Our target is a minor capsid protein from Bacillales, or possibly one domain of it: MSRLKPIPKKLLIHTVKYEEYLGSSRNGDIYADEITVNHVLIHPSFQVKRTIMGDDRQIKAVIFIDHKHSKPFAEMKPKSKVHFKGKDWIVNACAPIYAFSTTPHHYEVELI

We start from this 90-residue minibinder: QSLLAFYKPLKRPSESLERIVRLIRRNGATVVQAAVVEVDEDDEDDEDDEDGGGPVIFVAWTYKGRRYRLLAHEDDADEVIERYERFFNQ

The predicted pose of the binder on its target:
Amino acid sequence: MSRLKPIPKKLLIHTVKYEEYLGSSRNGDIYADEITVNHVLIHPSFQVKRTIMGDDRQIKAVIFIDHKHSKPFAEMKPKSKVHFKGKDWIVNACAPIYAFSTTPHHYEVELI
Amino acid sequence: QSLLAFYKPLKRPSESLERIVRLIRRNGATVVQAAVVEVDEDDEDDEDDEDGGGPVIFVAWTYKGRRYRLLAHEDDADEVIERYERFFNQ
């Protein structure tokens, strides 16, 4: 019986497509089959930081994925692809955010 | 961009917020953001939530390399404090 709130569902208005990075091969990078992640919030960012590409880049957007309302609730792996409204991004990092549990309350995912 | 930006802050003092922030800091955590915010009732309802609208405490902190966030009704401050103690200060 918890009074701790999830991210309100009315903020989680976006749907993205996600292809998990599985590794590389002689014929290029390998990705899992595309899945749809429903009820997330994707929002632009203006932060510049050293990224997994080894140089400084603007974090172009952040995705919020909520434990209760987002479907599925899963982390996004670095180097994975995200597709939203005709644009493709690469996952830079996925930060778990906790409350009073050992499992995350939500994820904040950086896209470059 | 902070998740807090999507909530409407109430610019007034809150003893409950101050108590919670003081507890978190006293136990060695770094408070990143703290505010009392307005949260509207959600018409697409989550029937397991007892929440109506009303003032909500938003607190973000870091502790031992992890990032934490709390959303709770302002009138639940005692319960929040007990849960903090149970979870972090065993």
């Amino acid at each position: 019986m918890s009074r701790l709130k999830p991210i309100p569902k009315k903020l989680l208005i976006h749907t993205v497509k996600y292809e998990e990075y599985l590794g590389s091969s002689r014929n290029g990078d390998i990705y899992a089959d595309e899945i749809t992640v429903n009820h997330v919030l994707i929002h632009p960012s203006f932060q510049v930081k050293r990224t997994i590409m080894g140089d400084d880049r603007q974090i172009k957007a952040v995705i919020f994925i909520d434990h209760k309302h987002s479907k599925p609730f899963a982390e996004m792996k670095p180097k994975s692809k995200v597709h939203f409204k005709g644009k493709d991004w690469i996952v830079n990092a996925c930060a778990p955010i906790y409350a009073f549990s050992t499992t995350p309350h939500h994820y904040e995912v950086e896209l470059i | 961009q902070s998740l807090l930006a999507f909530y409407k802050p109430l610019k007034r003092p809150s003893e409950s917020l101050e108590r919670i922030v003081r507890l978190i800091r006293r136990n060695g955590a770094t408070v990143v953001q703290a505010a009392v915010v307005e949260v509207d009732e959600d018409d697409e309802d989550d029937e397991d939530d007892e929440d109506g609208g009303g003032p909500v405490i938003f607190v973000a902190w870091t502790y031992k390399g992890r990032r934490y966030r709390l959303l709770a009704h302002e009138d639940d401050a005692d319960e929040v404090i007990e849960r903090y103690e149970r979870f972090f200060n065993q």

The site on the target includes a basic N-terminal stretch with R3 and K5, a sheet surface with L41, H43 and F64, and a strand running through I97 and Y98 toward F100 in a loop. The binder's third strand pairs with the target's backbone, its N-terminal loop lies on the sheet, and its second helix meets target F100. All structures and outcomes here are computed, with no experiment behind them.

We begin with the starting design as the current lead and make the replacement A5→P. Our model estimates that this greatly diminishes binding. The alanine, in the binder's N-terminal loop, has no lasting contact with the target, so contacts don't explain the loss. Proline may restrict the loop's shape.

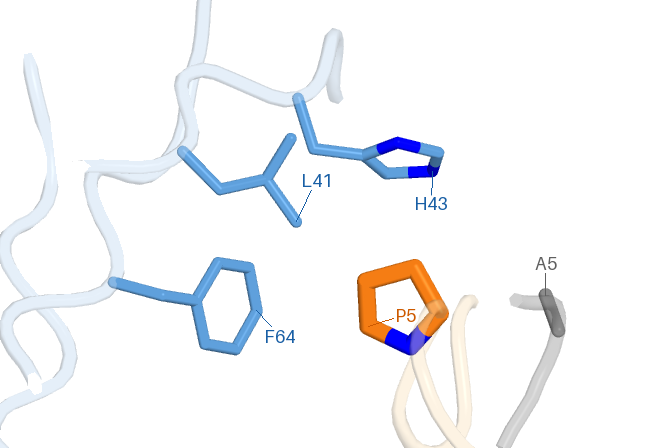
A5→P near target L41, H43 and F64, with the old side chain gray, the new one orange and target residues blue. Here and below, any dashes link polar atoms that lie close in one sampled model; a bond that most other predictions lack is treated as absent in the text.

If we make L3→Y and R66→L, the binder is predicted to bind much worse. Its loop residue L3 rests against target I7 and F64, and its strand residue R66 against target Y98. The variant cannot be placed reliably. Tyrosine may be too bulky for that patch, but either replacement could be responsible.

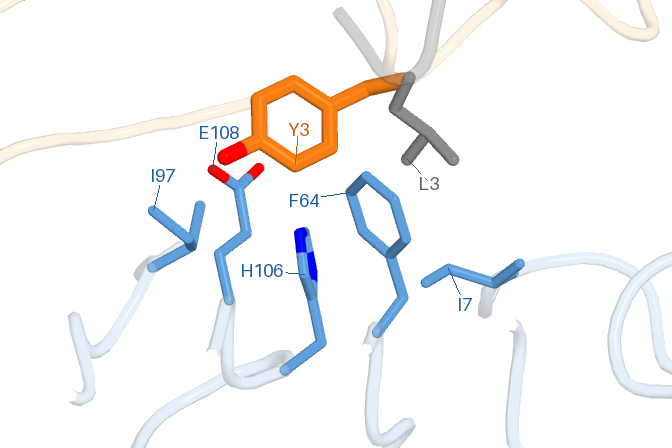
L3→Y, overlaid on the lead's pose, near target I7, F64 and I97.

The pair Q1→R and L71→F is computed to be unfavorable for binding. In the current lead, Q1 touches target H43, while L71, on the third strand, lies against target K5 and hydrogen-bonds to its backbone. With a new charge and a larger ring, the binding arrangement becomes uncertain.

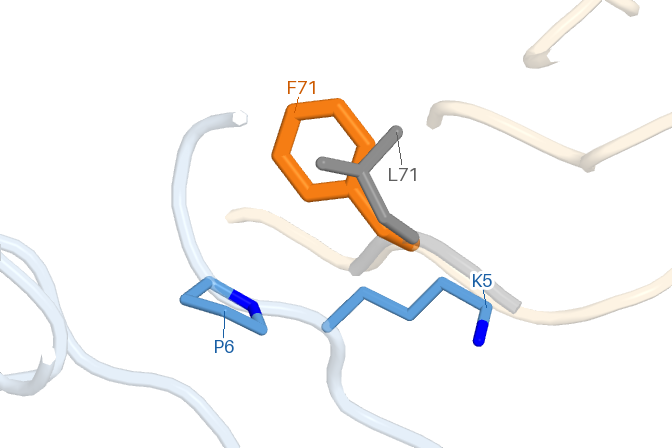
L71→F beside target K5 and P6.

Given D48→Q, the model expects sharply diminished binding. This aspartate, in the binder's acidic loop, only grazes target K68. Losing attraction to a basic surface may matter, though so light a contact hardly explains the size of the drop.

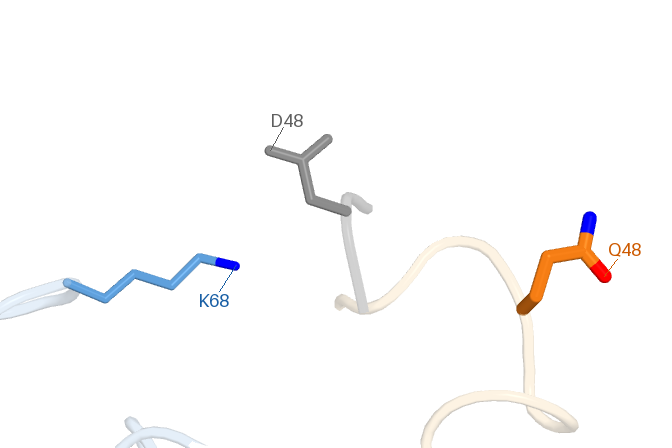
D48→Q, overlaid on the lead's pose, near target K68.

The predicted consequence of D46→E with L70→H is greatly weakened binding. Binder D46 hydrogen-bonds from the acidic loop to target H69, and L70, on the third strand, nestles against target L4 and F100. A polar ring plausibly suits those greasy neighbors poorly, although the longer acid could also hurt.

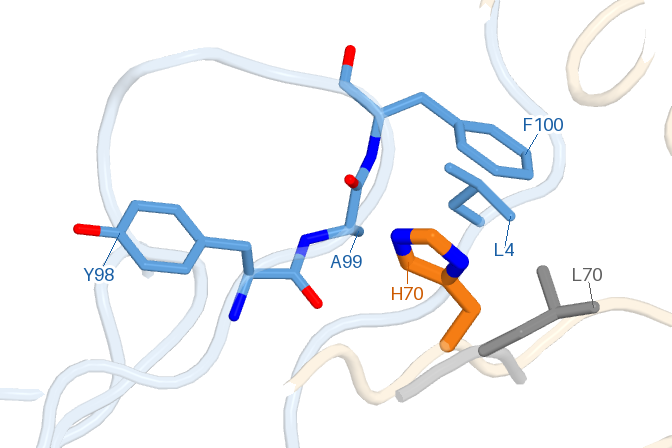
L70→H, overlaid on the lead's pose, near target L4, Y98 and F100.

The next step combines E44→W, E50→M, L70→K and D76→F, and our model estimates a large loss of binding. The binder's loop residues E44 and E50 make little or no contact, but D76 forms a salt bridge with target R3. We remove acids and again put a polar group at hydrophobic position 70, so the cause is ambiguous.

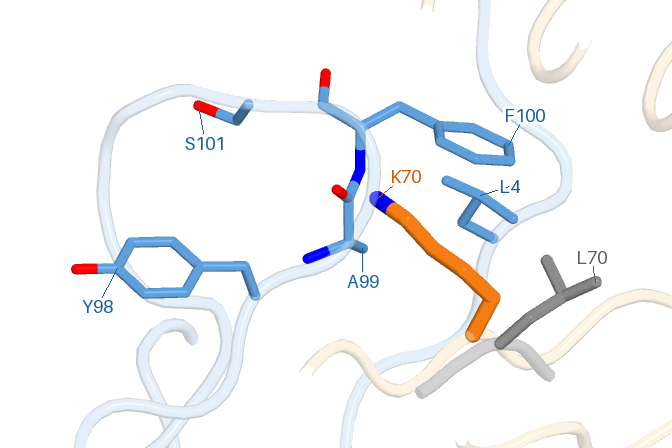
L70→K, overlaid on the lead's pose, near target L4, A99 and F100.

If R66→T and A72→L are made, we expect far worse binding. Both sit on the binder's third strand, where R66 leans on target Y98 and A72 brushes target R3 and L4. Threonine may lack reach, or leucine may lack room; there is no trustworthy complex to tell us.

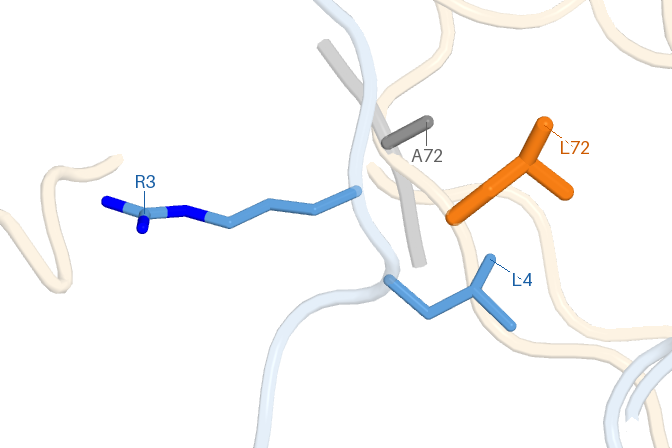
A72→L beside target R3 and L4.

Together, D46→W, E79→I, R83→F and F87→Y are predicted to be strongly unfavorable. Tryptophan replaces the acid that bonds to target H69. On the binder's second helix, E79 skims target M1 and R3, R83 hydrogen-bonds to target S2, and both R83 and F87 touch target F100. Trading polar groups for hydrophobic bulk may be the cost.

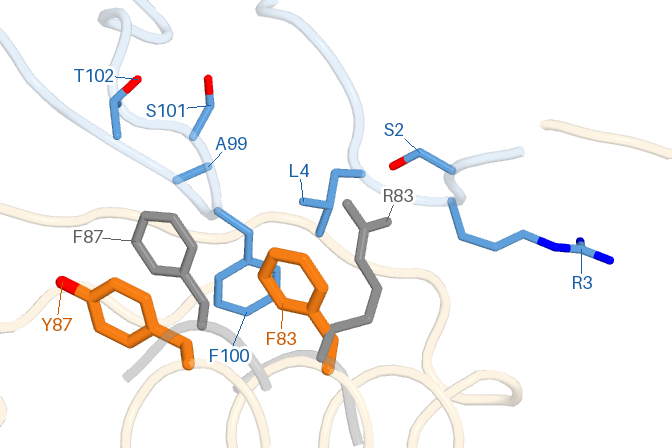
F87→Y and R83→F, overlaid on the lead's pose, near target S2, F100 and S101.

Given Y7→I and L71→I, the model expects much diminished binding. The binder's Y7 lies against target P8, a common pairing of rings, and L71 lies along target K5. Isoleucine branches close to the backbone and may fit either spot less well.

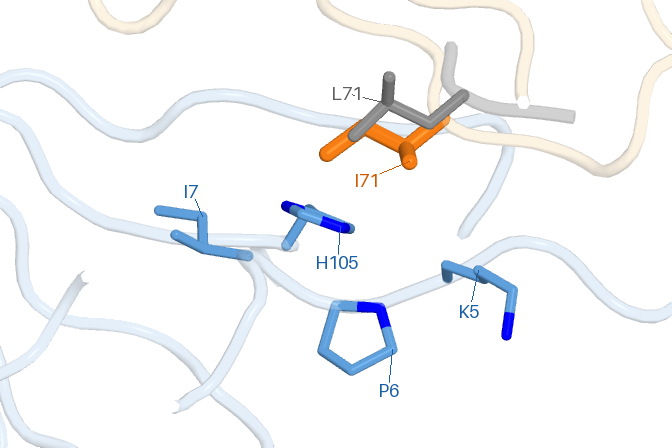
L71→I near target K5, P6, I7 and H105.

The computed consequence of E79→D is strengthened binding, and this variant becomes the current lead. The helix residue keeps its charge but shortens, now grazing target S2 instead of M1 and R3. Such faint contacts don't account for the gain.

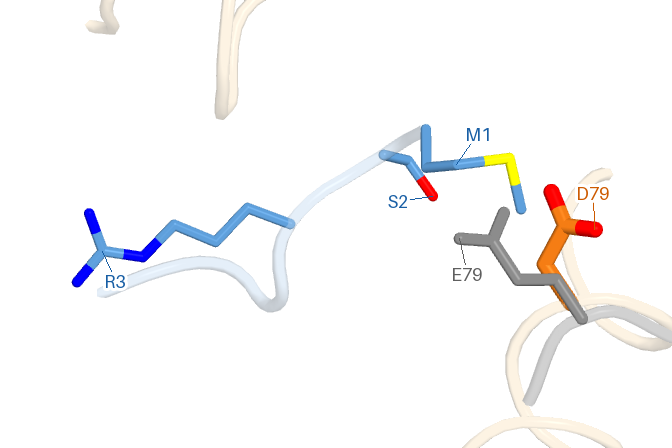
E79→D near target M1, S2 and R3.

Our model estimates that F6→H with Y84→L boosts binding, so we carry both forward. In the binder's N-terminal loop, histidine keeps phenylalanine's contacts with target L41, H43 and L11, and adds a hydrogen bond to H43. On the helix, leucine still meets target F100, although binder W61 and V80 lose their packing there and F87 leaves target S101. The new bond may help, but this step doesn't isolate it.

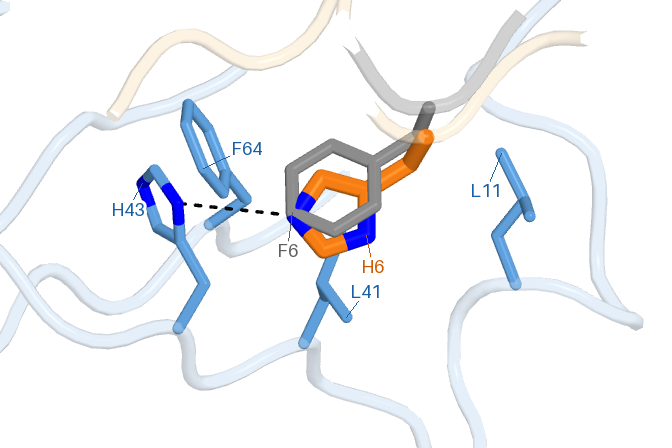
F6→H among target L11, L41, H43 and F64.

If we make Q1→T and D79→H, the binder is predicted to bind about equally well, and we keep neither. Threonine retains a backbone hydrogen bond to target H43 and also touches target S45. Binder position 79 shifts from target S2 to R3, which also gains a salt bridge with binder D76. Extra contacts need not bring a net benefit.

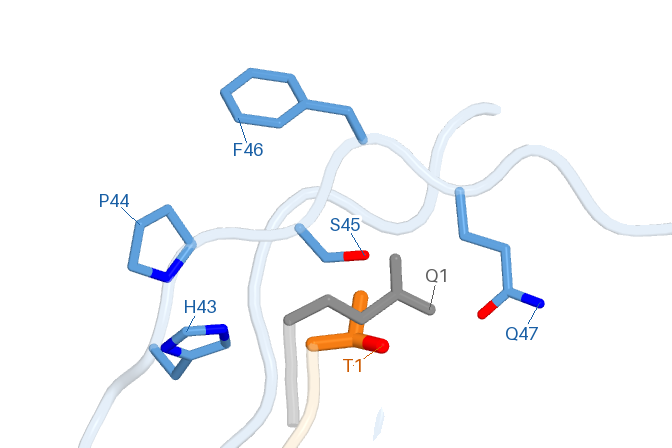
Q1→T near target H43, S45 and Q47.

R66→K with R69→M is modelled as favorable for binding, and both enter the current lead. On the third strand, lysine still touches target Y98. Methionine keeps the backbone pairing with Y98 and the packing against target H106, but gives up the hydrogen bond to H106, the contact with target I97 and the salt bridge to target E108. Binder Q1 also loses its bond to target H43, and Y68 its contact with target A99. These losses don't explain the gain, but they suggest that arginine at 69 is dispensable.

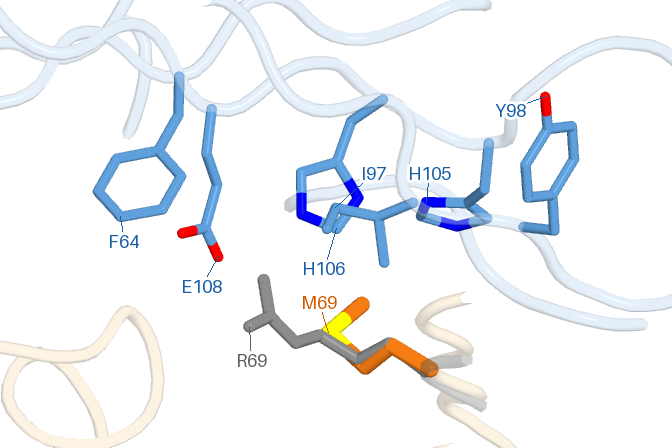
R69→M near target I97, Y98, H106 and E108.

Given Y7→F, D51→R, R83→Q and F87→K, the model expects improved binding, and we keep them all. Binder F7 preserves the contacts with target P8 and L11. On the helix, Q83 touches target S2 as well as F100, and K87 swaps ring packing for a hydrogen bond to the F100 backbone. Yet R51, replacing an acid with no stable contact in the current lead, brings a like charge near target R3, and binder H73 leaves target K5. Not every replacement necessarily helps.

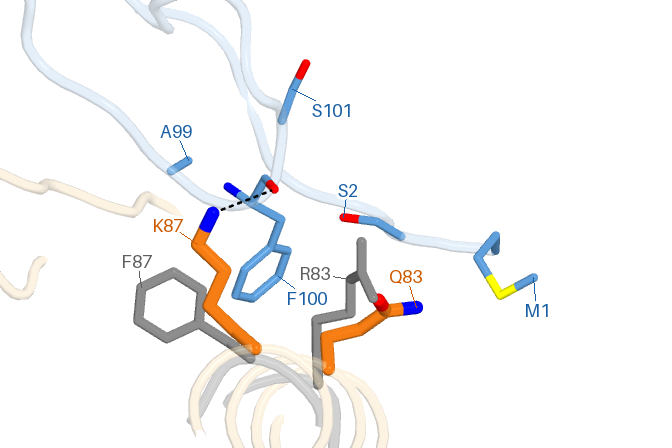
R83→Q and F87→K near target S2, F100 and S101.

The predicted consequence of Q1→Y is roughly preserved binding, so the current lead stays. The binder's terminal glutamine by now hydrogen-bonds to target Q47 and E108, whereas tyrosine rests on target H43. That looks like an even trade.

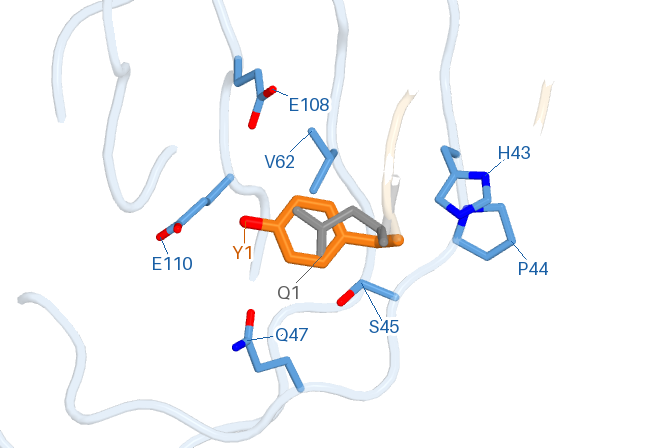
Q1→Y near target H43, Q47 and E108.

Our model estimates that L71→P with V80→Q diminishes binding. Proline keeps the packing and backbone bonding with target K5 and reaches target H105. Glutamine, replacing a lightly engaged helix valine, bonds to target S2 and touches F100, while binder M69 gains target I97. The contacts alone don't explain the decline; proline, lacking a backbone NH, may strain the strand.

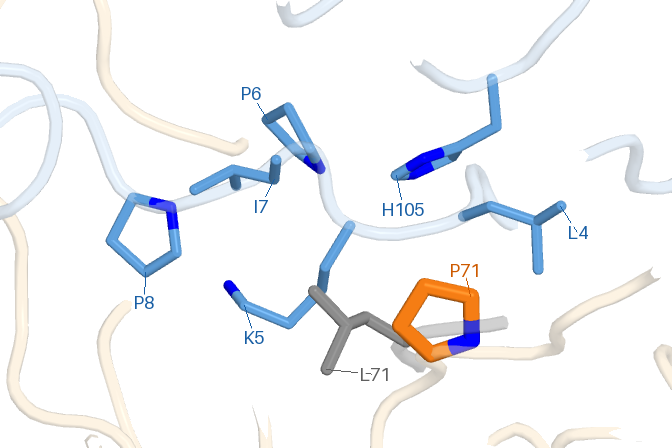
L71→P near target K5, P6 and H105.

If L3→R and R67→E are made, the binder is expected to bind far worse. Its L3 covers target I7 and F64, while R67, on the third strand, touches target I97, pairs with the Y98 backbone and forms a salt bridge with E108. The variant finds no convincing placement. A charge on a hydrophobic patch, or an acid facing an acid, could each be the reason.

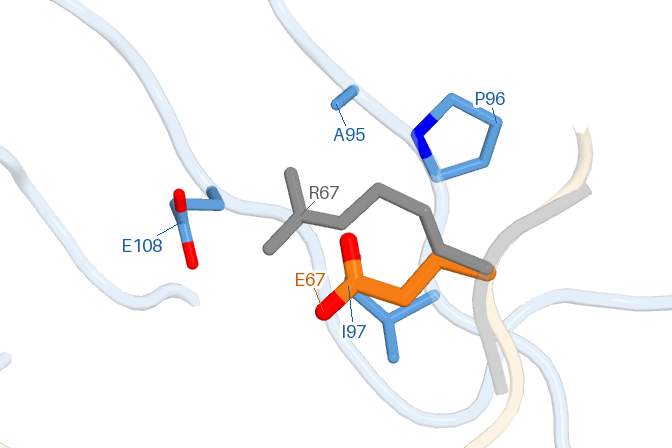
R67→E, overlaid on the lead's pose, near target I97 and E108.

The best design overall, predicted to bind far better than the start, carries F6→H, Y7→F, D51→R, R66→K, R69→M, E79→D, R83→Q, Y84→L and F87→K: QSLLAHFKPLKRPSESLERIVRLIRRNGATVVQAAVVEVDEDDEDDEDDERGGGPVIFVAWTYKGKRYMLLAHEDDADDVIEQLERKFNQ

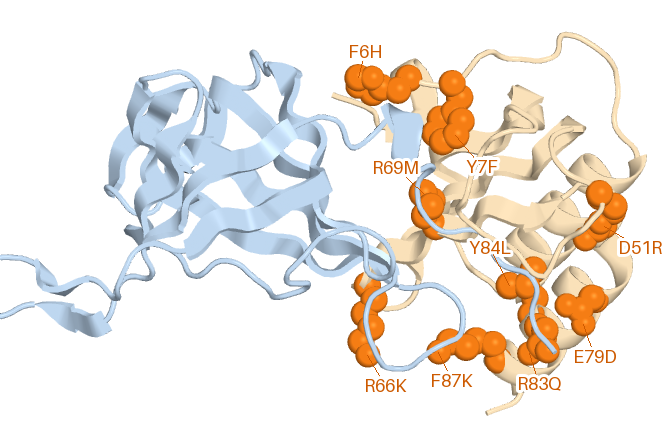
The final complex, with the target pale blue, the binder pale orange and side chains that differ from the start as orange spheres.

So what does this target want? The predictions favor a binder strand whose positions 67 and 69 pair with the backbone of target Y98, and whose position 71 pairs with target K5. They favor arginine at 67 facing target E108, accommodate uncharged methionine at 69, and prefer designs that keep leucine at 70 and 71.

In the binder's N-terminal loop, they favor leucine at 3 against target I7 and F64, a ring at 6 that can hydrogen-bond to target H43, and an aromatic at 7 over target P8. On the helix, they favor aspartate at 79, with glutamine at 83, leucine at 84 and lysine at 87 around target F100.

They argue against proline at binder position 5 and glutamine at 48, each tested alone. More tentatively, since these replacements come in combinations, they discourage tyrosine or arginine at 3, an acid at 67, polar side chains at 70, and a reshaped side chain at 71.